# Nanobody substitutions against a metallo-beta-lactamase domain-containing protein

Target sequence: MANELSGNVKPIAPGDRIEAAGIKIEAVPAYNTVESRLEAHPQRNRWVGYVLELGGRTYYHAGDTDHLPELERLRSEVAFVPIGGTFTMDADEAAGLVKKISPKVAVPMHYGFVVGSKTDAQRFKKAARPVEVAILTPTNAFKQ

Starting nanobody (VHH): EVQLVESGGGLVQAGGSLRLSCVASGITISNNLLAWYRQPPGNERDWVATIIGSLTLYADSVKGRFTVSRDNAKNTLYLQMNSLEPEDTATYYCWDLNNNIWGQGTLVTVSS

Here is the predicted structure of the unmutated complex.
């Protein structure tokens, strides 16, 4: 812990807590448990999702994960969850997680590229009731 | 060697624009939580913007004027700063939360 800034940097792992200049971050587990997709996001990689406190709001960004029991304790105002189904939770599985977290709004991510992707987001919205779902236009982080 | 290197800072008149770059080496940043911070002269380091995948978040003071983005092929984080004001004068730092590393900073001076 004390050596993380001394040039001997250790990657963030589940359970880590970081506070940097007014941003509070908790790293939480992100991995798959469903047999058909275990190798996409294996637990041994210690990959993470994030709980962030920024600008007076709390955000959960799930990363690439299945519905893990330890995630059910999380509380946030906004939750970003994958619904893609092939390498992560599908719409119904993600709705189950979101109902346990009970955010003020849930935002689906990682849904497909074609007309079917609108169907997946609408399926998630229906399955997640009464949790409010905001279906956003996908944002590309860089301009192609 | 793992490092982040910012560039693109400089002197600009109020109302102007700059694009900052943060190039990562020794690590891949494509799935990481990345952020821009700034430190005005004589003040503490303030949060500016965060990007995780497609999620972007901004401090209220820069929302609508600044845009954070990432080019995974170039392993580079960007901050497009438009409509610059003198209060945007600061050293700007990029941060990779996953590896907990900071760049050395790039100075932006906005003159009236």
């Amino acid at each position: 812990m004390a050596n993380e800034l001394s040039g001997n940097v250790k990657p963030i792992a589940p359970g880590d807590r970081i506070e940097a200049a007014g941003i509070k971050i908790e790293a939480v587990p992100a991995y798959n448990t469903v047999e058909s997709r275990l190798e996409a996001h294996p637990q041994r990689n210690r990959w993470v999702g994030y709980v962030l406190e920024l600008g007076g709001r709390t955000y959960y960004h799930a990363g690439d994960t299945d519905h893990l029991p330890e995630l059910e304790r999380l509380r946030s105002e906004v939750a970003f969850v994958p619904i893609g189904g092939t390498f992560t939770m599908d719409a119904d599985e993600a709705a189950g997680l979101v109902k346990k977290i009970s955010p003020k709004v849930a935002v689906p991510m990682h849904y497909g590229f074609v007309v079917g992707s609108k169907t997946d987001a609408q399926r998630f919205k229906k399955a997640a009731r009464p949790v409010e779902v905001a279906i956003l236009t996908p944002t590309n982080a860089f301009k192609q | 060697e793992v490092q982040l290197v910012e560039s693109g800072g400089g002197l600009v008149q109020a109302g102007g624009s700059l694009r900052l770059s943060c190039v990562a080496s020794g690590i891949t940043i494509s799935n990481n939580l990345l952020a821009w911070y700034r430190q005005p002269p004589g003040n503490e380091r303030d949060w500016v913007a965060t990007i995780i995948g497609s999620l972007t978040l901004y401090a209220d003071s820069v929302k609508g004027r600044f845009t954070v983005s990432r080019d995974n092929a170039k392993n580079t984080l960007y901050l497009q700063m438009n409509s610059l004001e003198p209060e945007d004068t600061a050293t700007y730092y990029c941060w990779d939360l996953n590896n907990n590393i900071w760049g050395q900073g790039t100075l932006v001076t906005v003159s009236s």

The target is a metallo-beta-lactamase domain-containing protein from the Terrabacteria group, and the sequence may cover just one domain. The site is a largely hydrophobic surface of strands and adjoining loops.

In the starting binder, Leu33 of CDR1 rests on target Ile25, Tyr50 and Leu52. CDR2 lies toward target Tyr59, His61 and Phe80, and CDR3 toward target Val9, Ile12 and Ile18. From the binder's framework, Tyr37 meets target Ala20 and Ala21, and Trp47 meets target Leu54.

All structures and outcomes here are computed rather than measured, so real binding may differ. Each variant is built on and compared with the template, the best design so far. Substitutions are always in the binder, and numbering runs sequentially along each chain, without an antibody scheme.

## Variant 1: Asn32Val + Ile51Ser + Asn98Gln

Binder Asn32 grazes target Tyr50, and Ile51 has no stable contact. Binder Asn98 lies against target Ile12 and Tyr50 and hydrogen bonds to both, backbone to backbone in the case of Ile12.

The variant is predicted to bind far worse and has no reliable placement on the target. A longer side chain at 98 could disturb the hydrogen bonds, but none of the substitutions can be singled out.

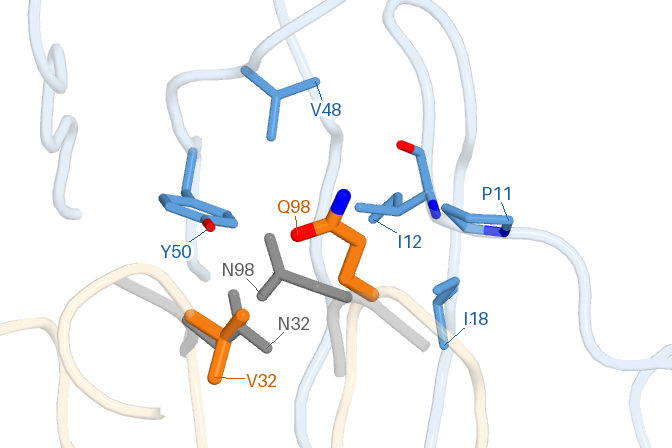
Asn98Gln and Asn32Val laid onto the template's pose, with old side chains gray, new ones orange, and target residues including Ile12 and Tyr50 blue. In every panel, a dashed line is a polar contact in that particular model; some don't hold up in repeat predictions, and the text doesn't count them.

## Variant 2: Asn32Arg

Binder Asn32, in light contact with target Tyr50, becomes a long, positively charged arginine.

Predicted binding is worse. Arg32 finds no lasting partner, so it probably gives up the small Tyr50 contact with nothing in return for its charge.

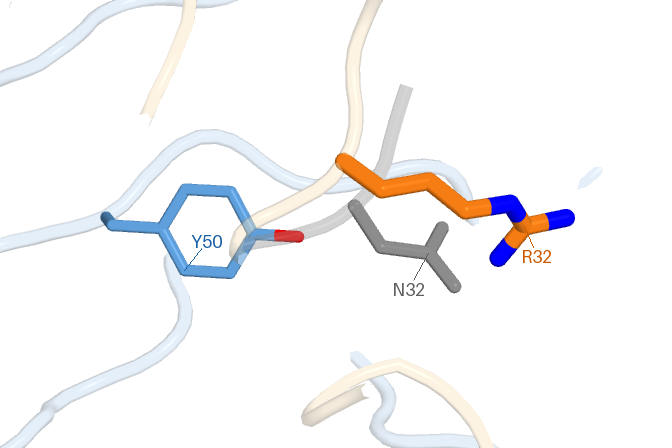
Asn32Arg, shown with target Tyr50.

## Variant 3: Leu57Asp

Leu57 in CDR2 rests against target Leu54 and Tyr59. Aspartate has a similar branched shape but carries a negative charge.

This design is predicted to bind much worse, and no dependable pose emerges. The likely cost is stripping water from a carboxylate to set it against a mostly nonpolar patch.

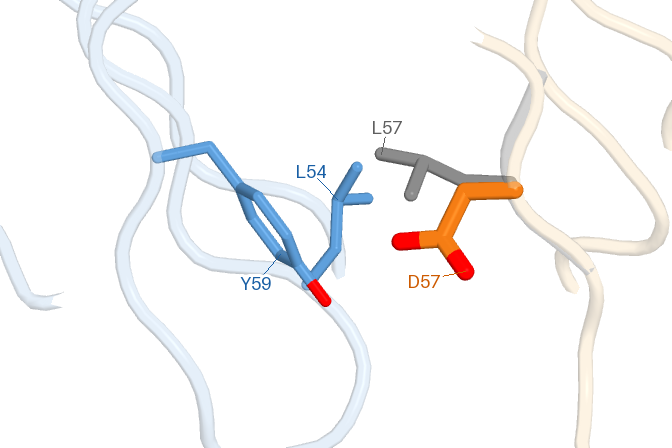
Leu57Asp overlaid on the template's pose beside target Leu54 and Tyr59.

## Variant 4: Ser54Ala + Leu55Trp + Ile101Lys

In CDR2, Ser54 has no regular partner and Leu55 sits on target Phe80. In CDR3, Ile101 sits on target Val9.

The combination is predicted to bind far worse, with its position on the target uncertain. Extra bulk at 55 or a charge beside Val9 could each be responsible.

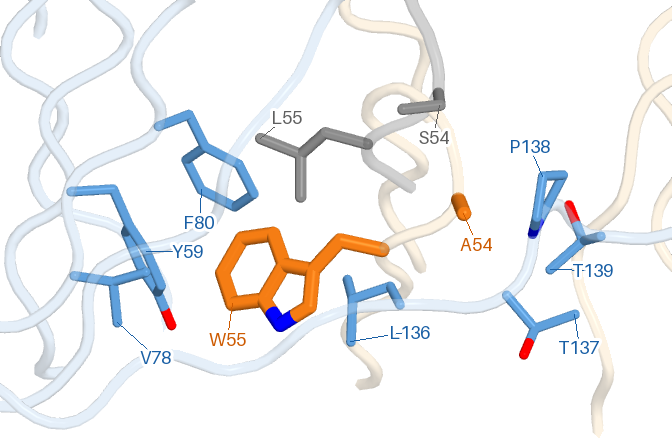
Leu55Trp and Ser54Ala with target residues including Tyr59, Phe80 and Leu136.

## Variant 5: Gly53Ala + Leu97Phe + Ile101Leu

Gly53 in CDR2 makes no consistent contact. In CDR3, Leu97 lies among target Ile12, Ile18, Ile25 and Tyr50, while Ile101 meets target Val9.

The variant is predicted to bind better and becomes the template. Phe97 keeps the leucine's partners and also reaches target Ala27. Ala53 brushes target His61, and Leu101 only skims target Ser6 and Val9. Binder Asn100 gains packing against target Ile18, while Asn98 loses its packing against Ile12. The ring may fill the hydrophobic hollow more completely, although this variant alone cannot assign the credit.

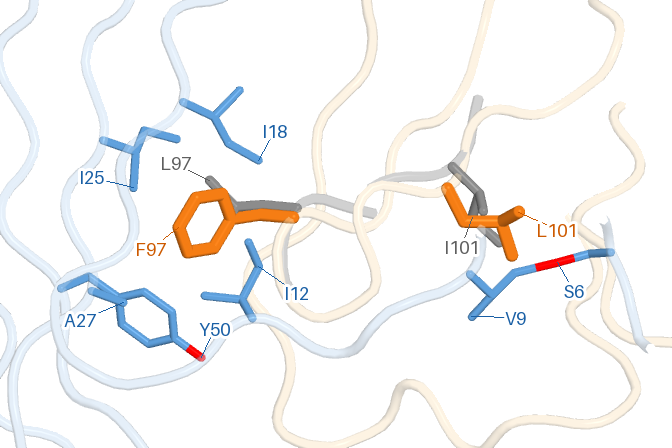
Leu97Phe and Ile101Leu with target Ser6, Val9, Ile12, Ile18, Ile25, Ala27 and Tyr50.

## Variant 6: Leu101Ala

Binder Leu101, in marginal contact with target Ser6 and Val9, is trimmed to a methyl group.

Predicted binding is far worse. Ala101 loses steady contact, though binder Trp102 now meets target Glu4. Such small changes do not explain so large a drop; the leucine may help support the shape of CDR3.

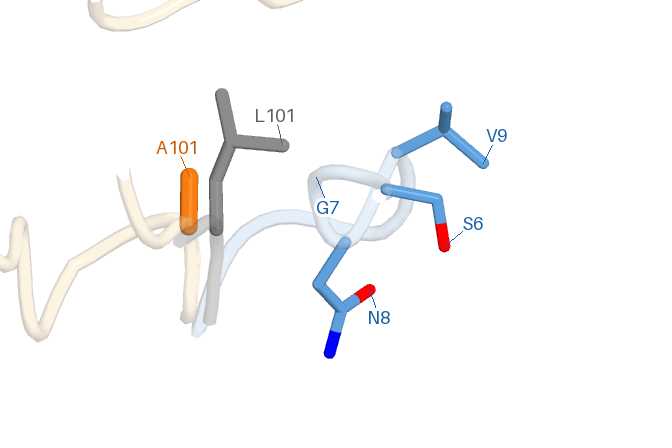
Leu101Ala near the target loop from Ser6 to Val9.

## Variant 7: Phe97Leu

Binder Phe97, which contacts target Ile12, Ile18, Ile25, Ala27 and Tyr50, returns to leucine while Ala53 and Leu101 stay.

The reversion is predicted to bind much worse and yields no trustworthy pose. This isolates Phe97 as important in the current template, presumably because its broad ring covers nonpolar surface that leucine cannot.

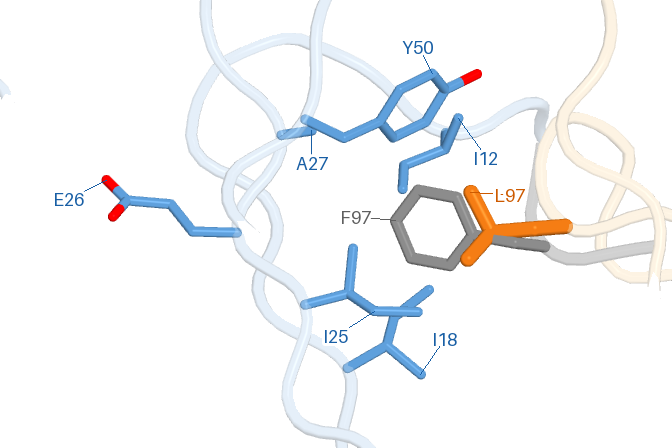
Phe97Leu among target residues including Ile12, Ile18, Ile25, Ala27 and Tyr50.

## Variant 8: Trp95Leu

Trp95, at the base of CDR3, lies across target Ile18 and Ile25. Leucine is also hydrophobic, but smaller.

This variant is predicted to bind far worse. Leu95 has no stable contact, the binder shifts, and Phe97 loses target Ile12, Ala27 and Tyr50. A new backbone hydrogen bond from binder Tyr58 to target Gln144 does not compensate. The large indole appears to help seat the neighbouring Phe97 as well as making its own contacts.

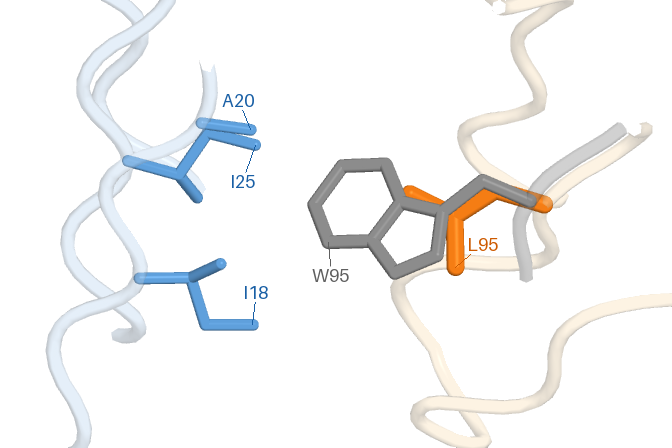
Trp95Leu with target Ile18, Ala20 and Ile25.

## Variant 9: Asn32His

Asn32 in CDR1, still just touching target Tyr50, becomes histidine.

The design is predicted to bind far better, and His32 is carried into the template. It touches Tyr50 as lightly as asparagine does, so the contacts leave the gain unexplained. A compact polar ring may settle CDR1 in a way that flexible, charged arginine does not.

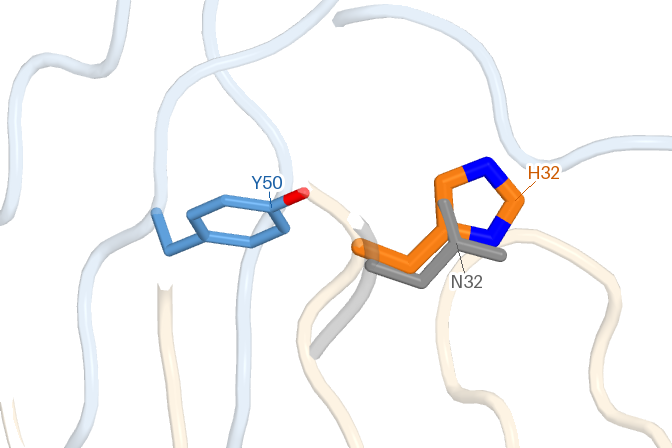
Asn32His beside target Tyr50.

## Variant 10: His32Arg + Leu55Lys + Asn98Met

Binder His32 grazes target Tyr50, and Leu55 now lies against target His61 and Phe80. Binder Asn98 hydrogen bonds to target Ile12 and Tyr50.

Together the substitutions make predicted binding much worse. Arg32 and Lys55 have no steady partners, and Met98 retains only a glancing contact with Tyr50. The pose moves, breaking the hydrogen bonds from binder Asn31 to target Tyr50 and from binder Tyr37 to target Ala20, and separating Leu33 from target Ile25. Both the added charges and the lost amide at 98 may contribute.

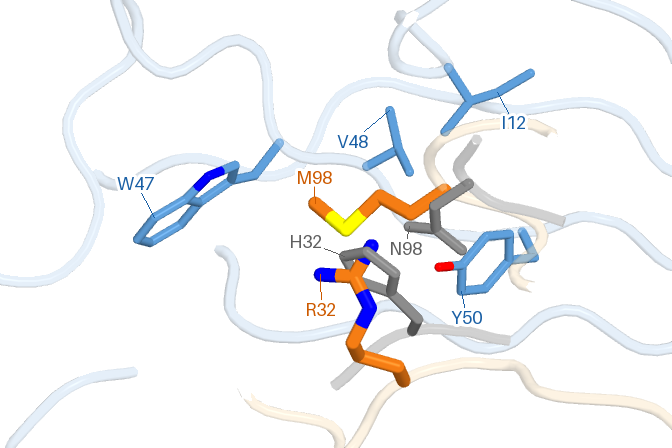
Asn98Met and His32Arg with target Ile12, Trp47, Val48 and Tyr50.

## Variant 11: Leu55Tyr

Leu55 in CDR2, in contact with target His61 and Phe80, is exchanged for tyrosine.

The result is predicted to bind far worse and cannot be placed with confidence. The space may be too tight for a long, rigid ring, which would also fit the earlier variant containing Trp55.

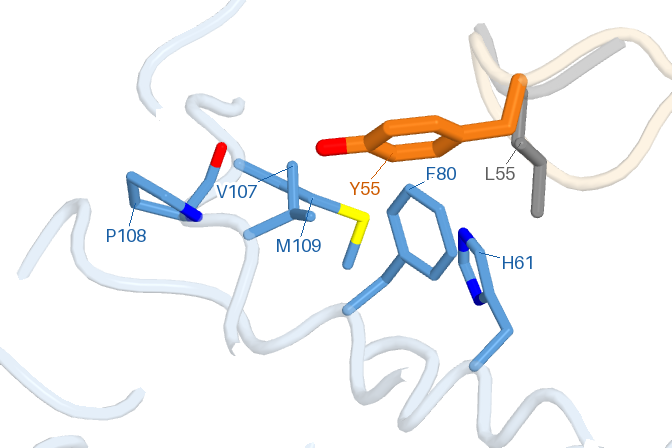
Leu55Tyr superimposed on the template's pose near target residues including His61, Phe80 and Met109.

## Variant 12: Asn98Ser

Binder Asn98 pairs its backbone with target Ile12, and both hydrogen bonds to and leans on target Tyr50. Serine is a shorter polar residue.

Binding is predicted to be far worse. Ser98 keeps both hydrogen bonds but loses the packing against Tyr50. Binder Asn31 also loses its bond to Tyr50, and Phe97 no longer reaches target Ala27. Hydrogen bonding alone seems insufficient here, and the size and shape of asparagine probably matter too.

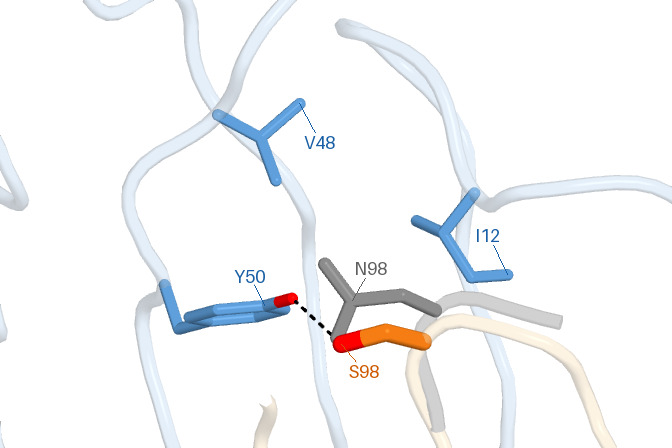
Asn98Ser with target Ile12, Val48 and Tyr50.

## Variant 13: Ile52Phe

Ile52 in CDR2 fits against target Tyr50, Leu52 and His61. Phenylalanine adds hydrophobic bulk.

The variant is predicted to bind much worse. Phe52 keeps target Leu52 and His61 but loses Tyr50. Binder Leu33 parts from target Leu52, and binder Leu55 from His61, while Ala53 and Trp102 gain packing with target His61 and Leu5, respectively. The ring likely displaces neighbours that already fit well.

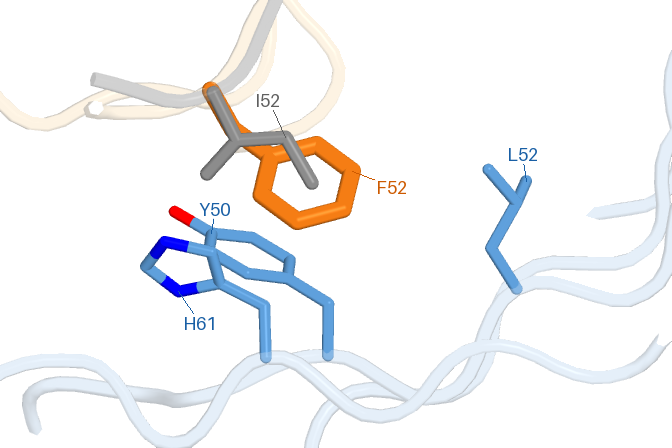
Ile52Phe with target Tyr50, Leu52 and His61.

## Variant 14: Ser54Glu + Asn99Leu + Asn100Ser

Ser54 in CDR2 still lacks a stable contact. In CDR3, Asn99 rests on target Val9 and Asn100 on target Ile18.

This one is predicted to bind worse, despite new contacts. Glu54 meets target Met109, and Leu55 meets target Tyr59. Leu99 keeps Val9, and both it and Ser100 hydrogen bond to the backbone of target Lys10. However, framework Tyr37 loses its hydrogen bond and packing at target Ala20 and Ala21. That loss may outweigh the gains, though which substitution causes it is unclear.

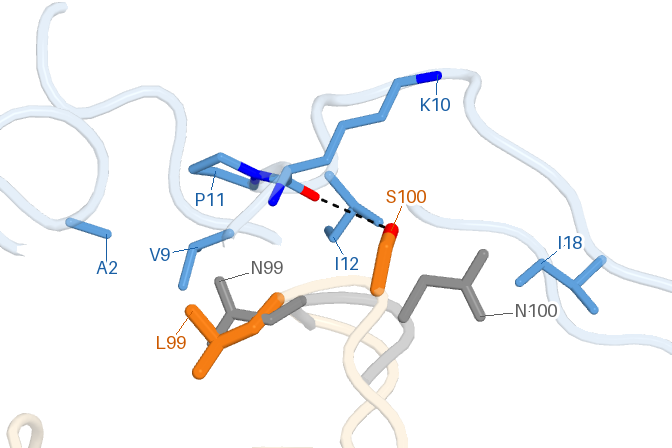
Asn99Leu and Asn100Ser with target residues including Val9, Lys10 and Ile18.

## Variant 15: Ile52Glu + Ser54Gly + Leu101Phe

Binder Ile52 contacts target Tyr50, Leu52 and His61. Binder Ser54 has no regular partner, and Leu101 brushes target Val9.

Predicted binding is far worse, with no well-defined pose. Burying a charge at 52 is a plausible cause, but a looser CDR2 or crowding at 101 cannot be excluded.

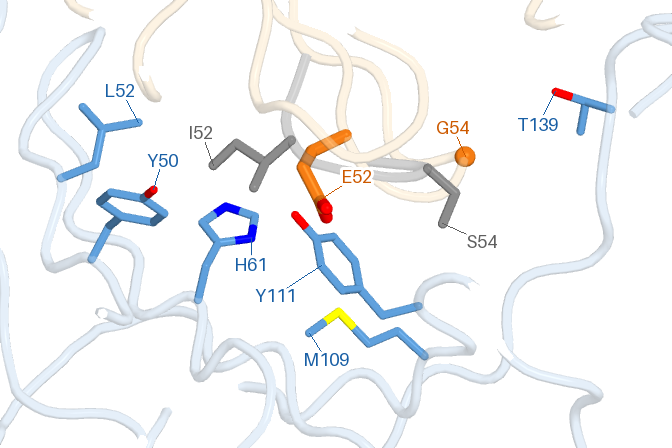
Ile52Glu and Ser54Gly with target residues including Tyr50, Leu52, His61 and Met109.

## Variant 16: Ser54Pro

Ser54 in CDR2, without any lasting target contact, becomes proline.

The variant is predicted to bind better and takes over as the template. Pro54 nestles against target Phe80, Met109 and Leu136, and its backbone hydrogen bonds to that of target Phe142. Binder Ala53 gains a backbone hydrogen bond to target His61, while Leu55 trades His61 for target Tyr59. Proline probably helps by offering a nonpolar ring to this patch while restricting the loop to a suitable shape.

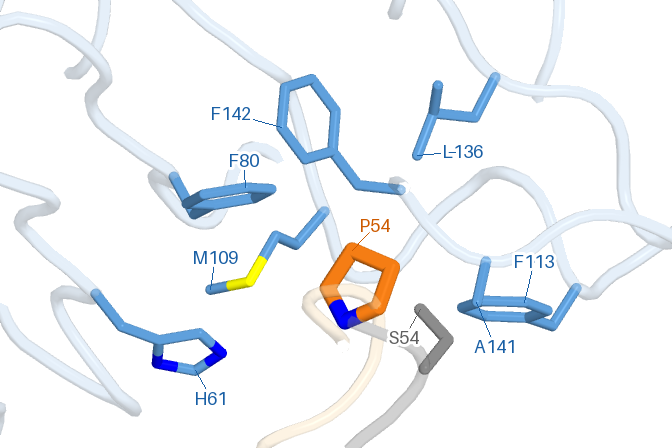
Ser54Pro with target residues including His61, Phe80, Met109, Leu136 and Phe142.

## Variant 17: Leu55Ala

Binder Leu55, now against target Tyr59, Phe80 and Phe142, is shortened to alanine.

The design is predicted to bind worse. Ala55 retains only Phe80, suggesting that a methyl group underfills the space among these aromatic rings.

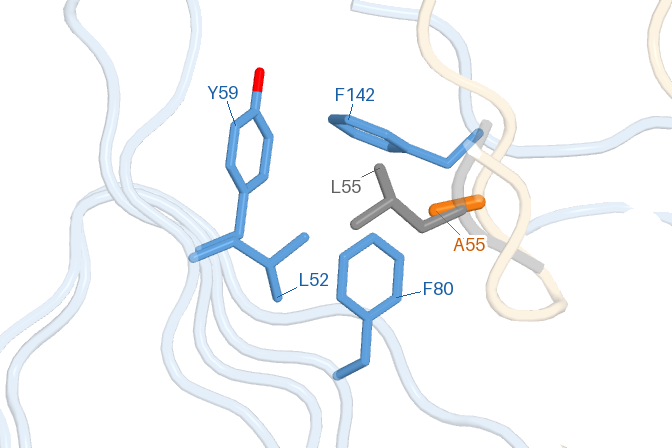
Leu55Ala with target Leu52, Tyr59, Phe80 and Phe142.

## Variant 18: Pro54Gly + Asn98Asp + Asn100Gly

Binder Pro54 engages target Phe80, Met109, Leu136 and Phe142. In CDR3, Asn98 bonds to target Ile12 and Tyr50, and Asn100 rests on target Ile18.

This combination is predicted to bind far worse, and its placement is unreliable. The glycines remove packing surface and may loosen both loops, while aspartate brings a charge to a largely nonpolar region. Their separate effects are unknown.

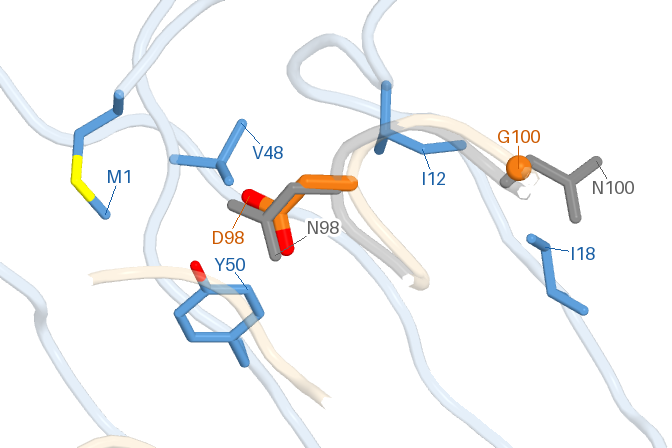
Asn98Asp and Asn100Gly laid onto the template's pose, with target residues including Ile12, Ile18 and Tyr50.

## The resulting design

The best design overall is variant 16, which carries Asn32His + Gly53Ala + Ser54Pro + Leu97Phe + Ile101Leu. It is predicted to bind far better than the starting nanobody, and its interface is modelled with confidence.

Final sequence: EVQLVESGGGLVQAGGSLRLSCVASGITISNHLLAWYRQPPGNERDWVATIIAPLTLYADSVKGRFTVSRDNAKNTLYLQMNSLEPEDTATYYCWDFNNNLWGQGTLVTVSS

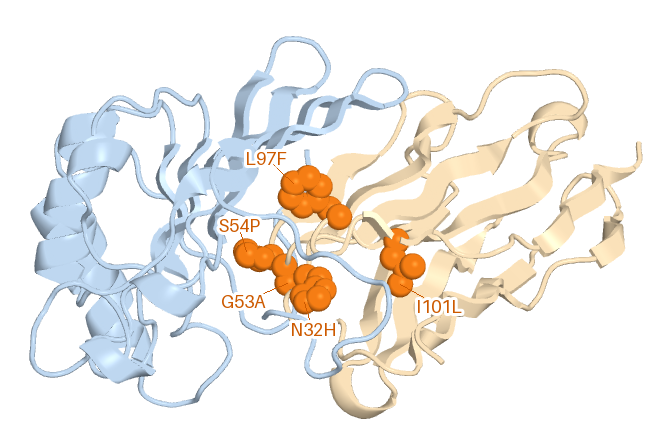
The whole final complex, with the target pale blue, the binder pale orange, and side chains that differ from the start as orange spheres.

## What this target wants from a binder

The predictions favor hydrophobic side chains sized to each part of the site. In CDR3, the large aromatics Trp95 and Phe97 cover the patch around target Ile18 and Ile25, and Asn98 combines hydrogen bonding with packing at target Tyr50. Histidine is favored at binder position 32, and leucine over alanine at 101, although both make only light contact.

In CDR2, the predictions favor aliphatic residues: isoleucine at 52, proline at 54, and leucine at 55 and 57. The backbones of binder Pro54, Thr56 and Tyr58 add hydrogen bonds to target Phe142 and Gln144. Binder Leu33, Tyr37 and Trp47 also carry the modelled interface, though no variant tests them directly.

The changes to avoid, according to the predictions, are smaller side chains at binder positions 55, 95, 97, 98 and 101, aromatic rings at 52 and 55, aspartate at 57 and arginine at 32. Other charged substitutions appear only in combinations, all predicted to bind worse, so the evidence against each is weaker.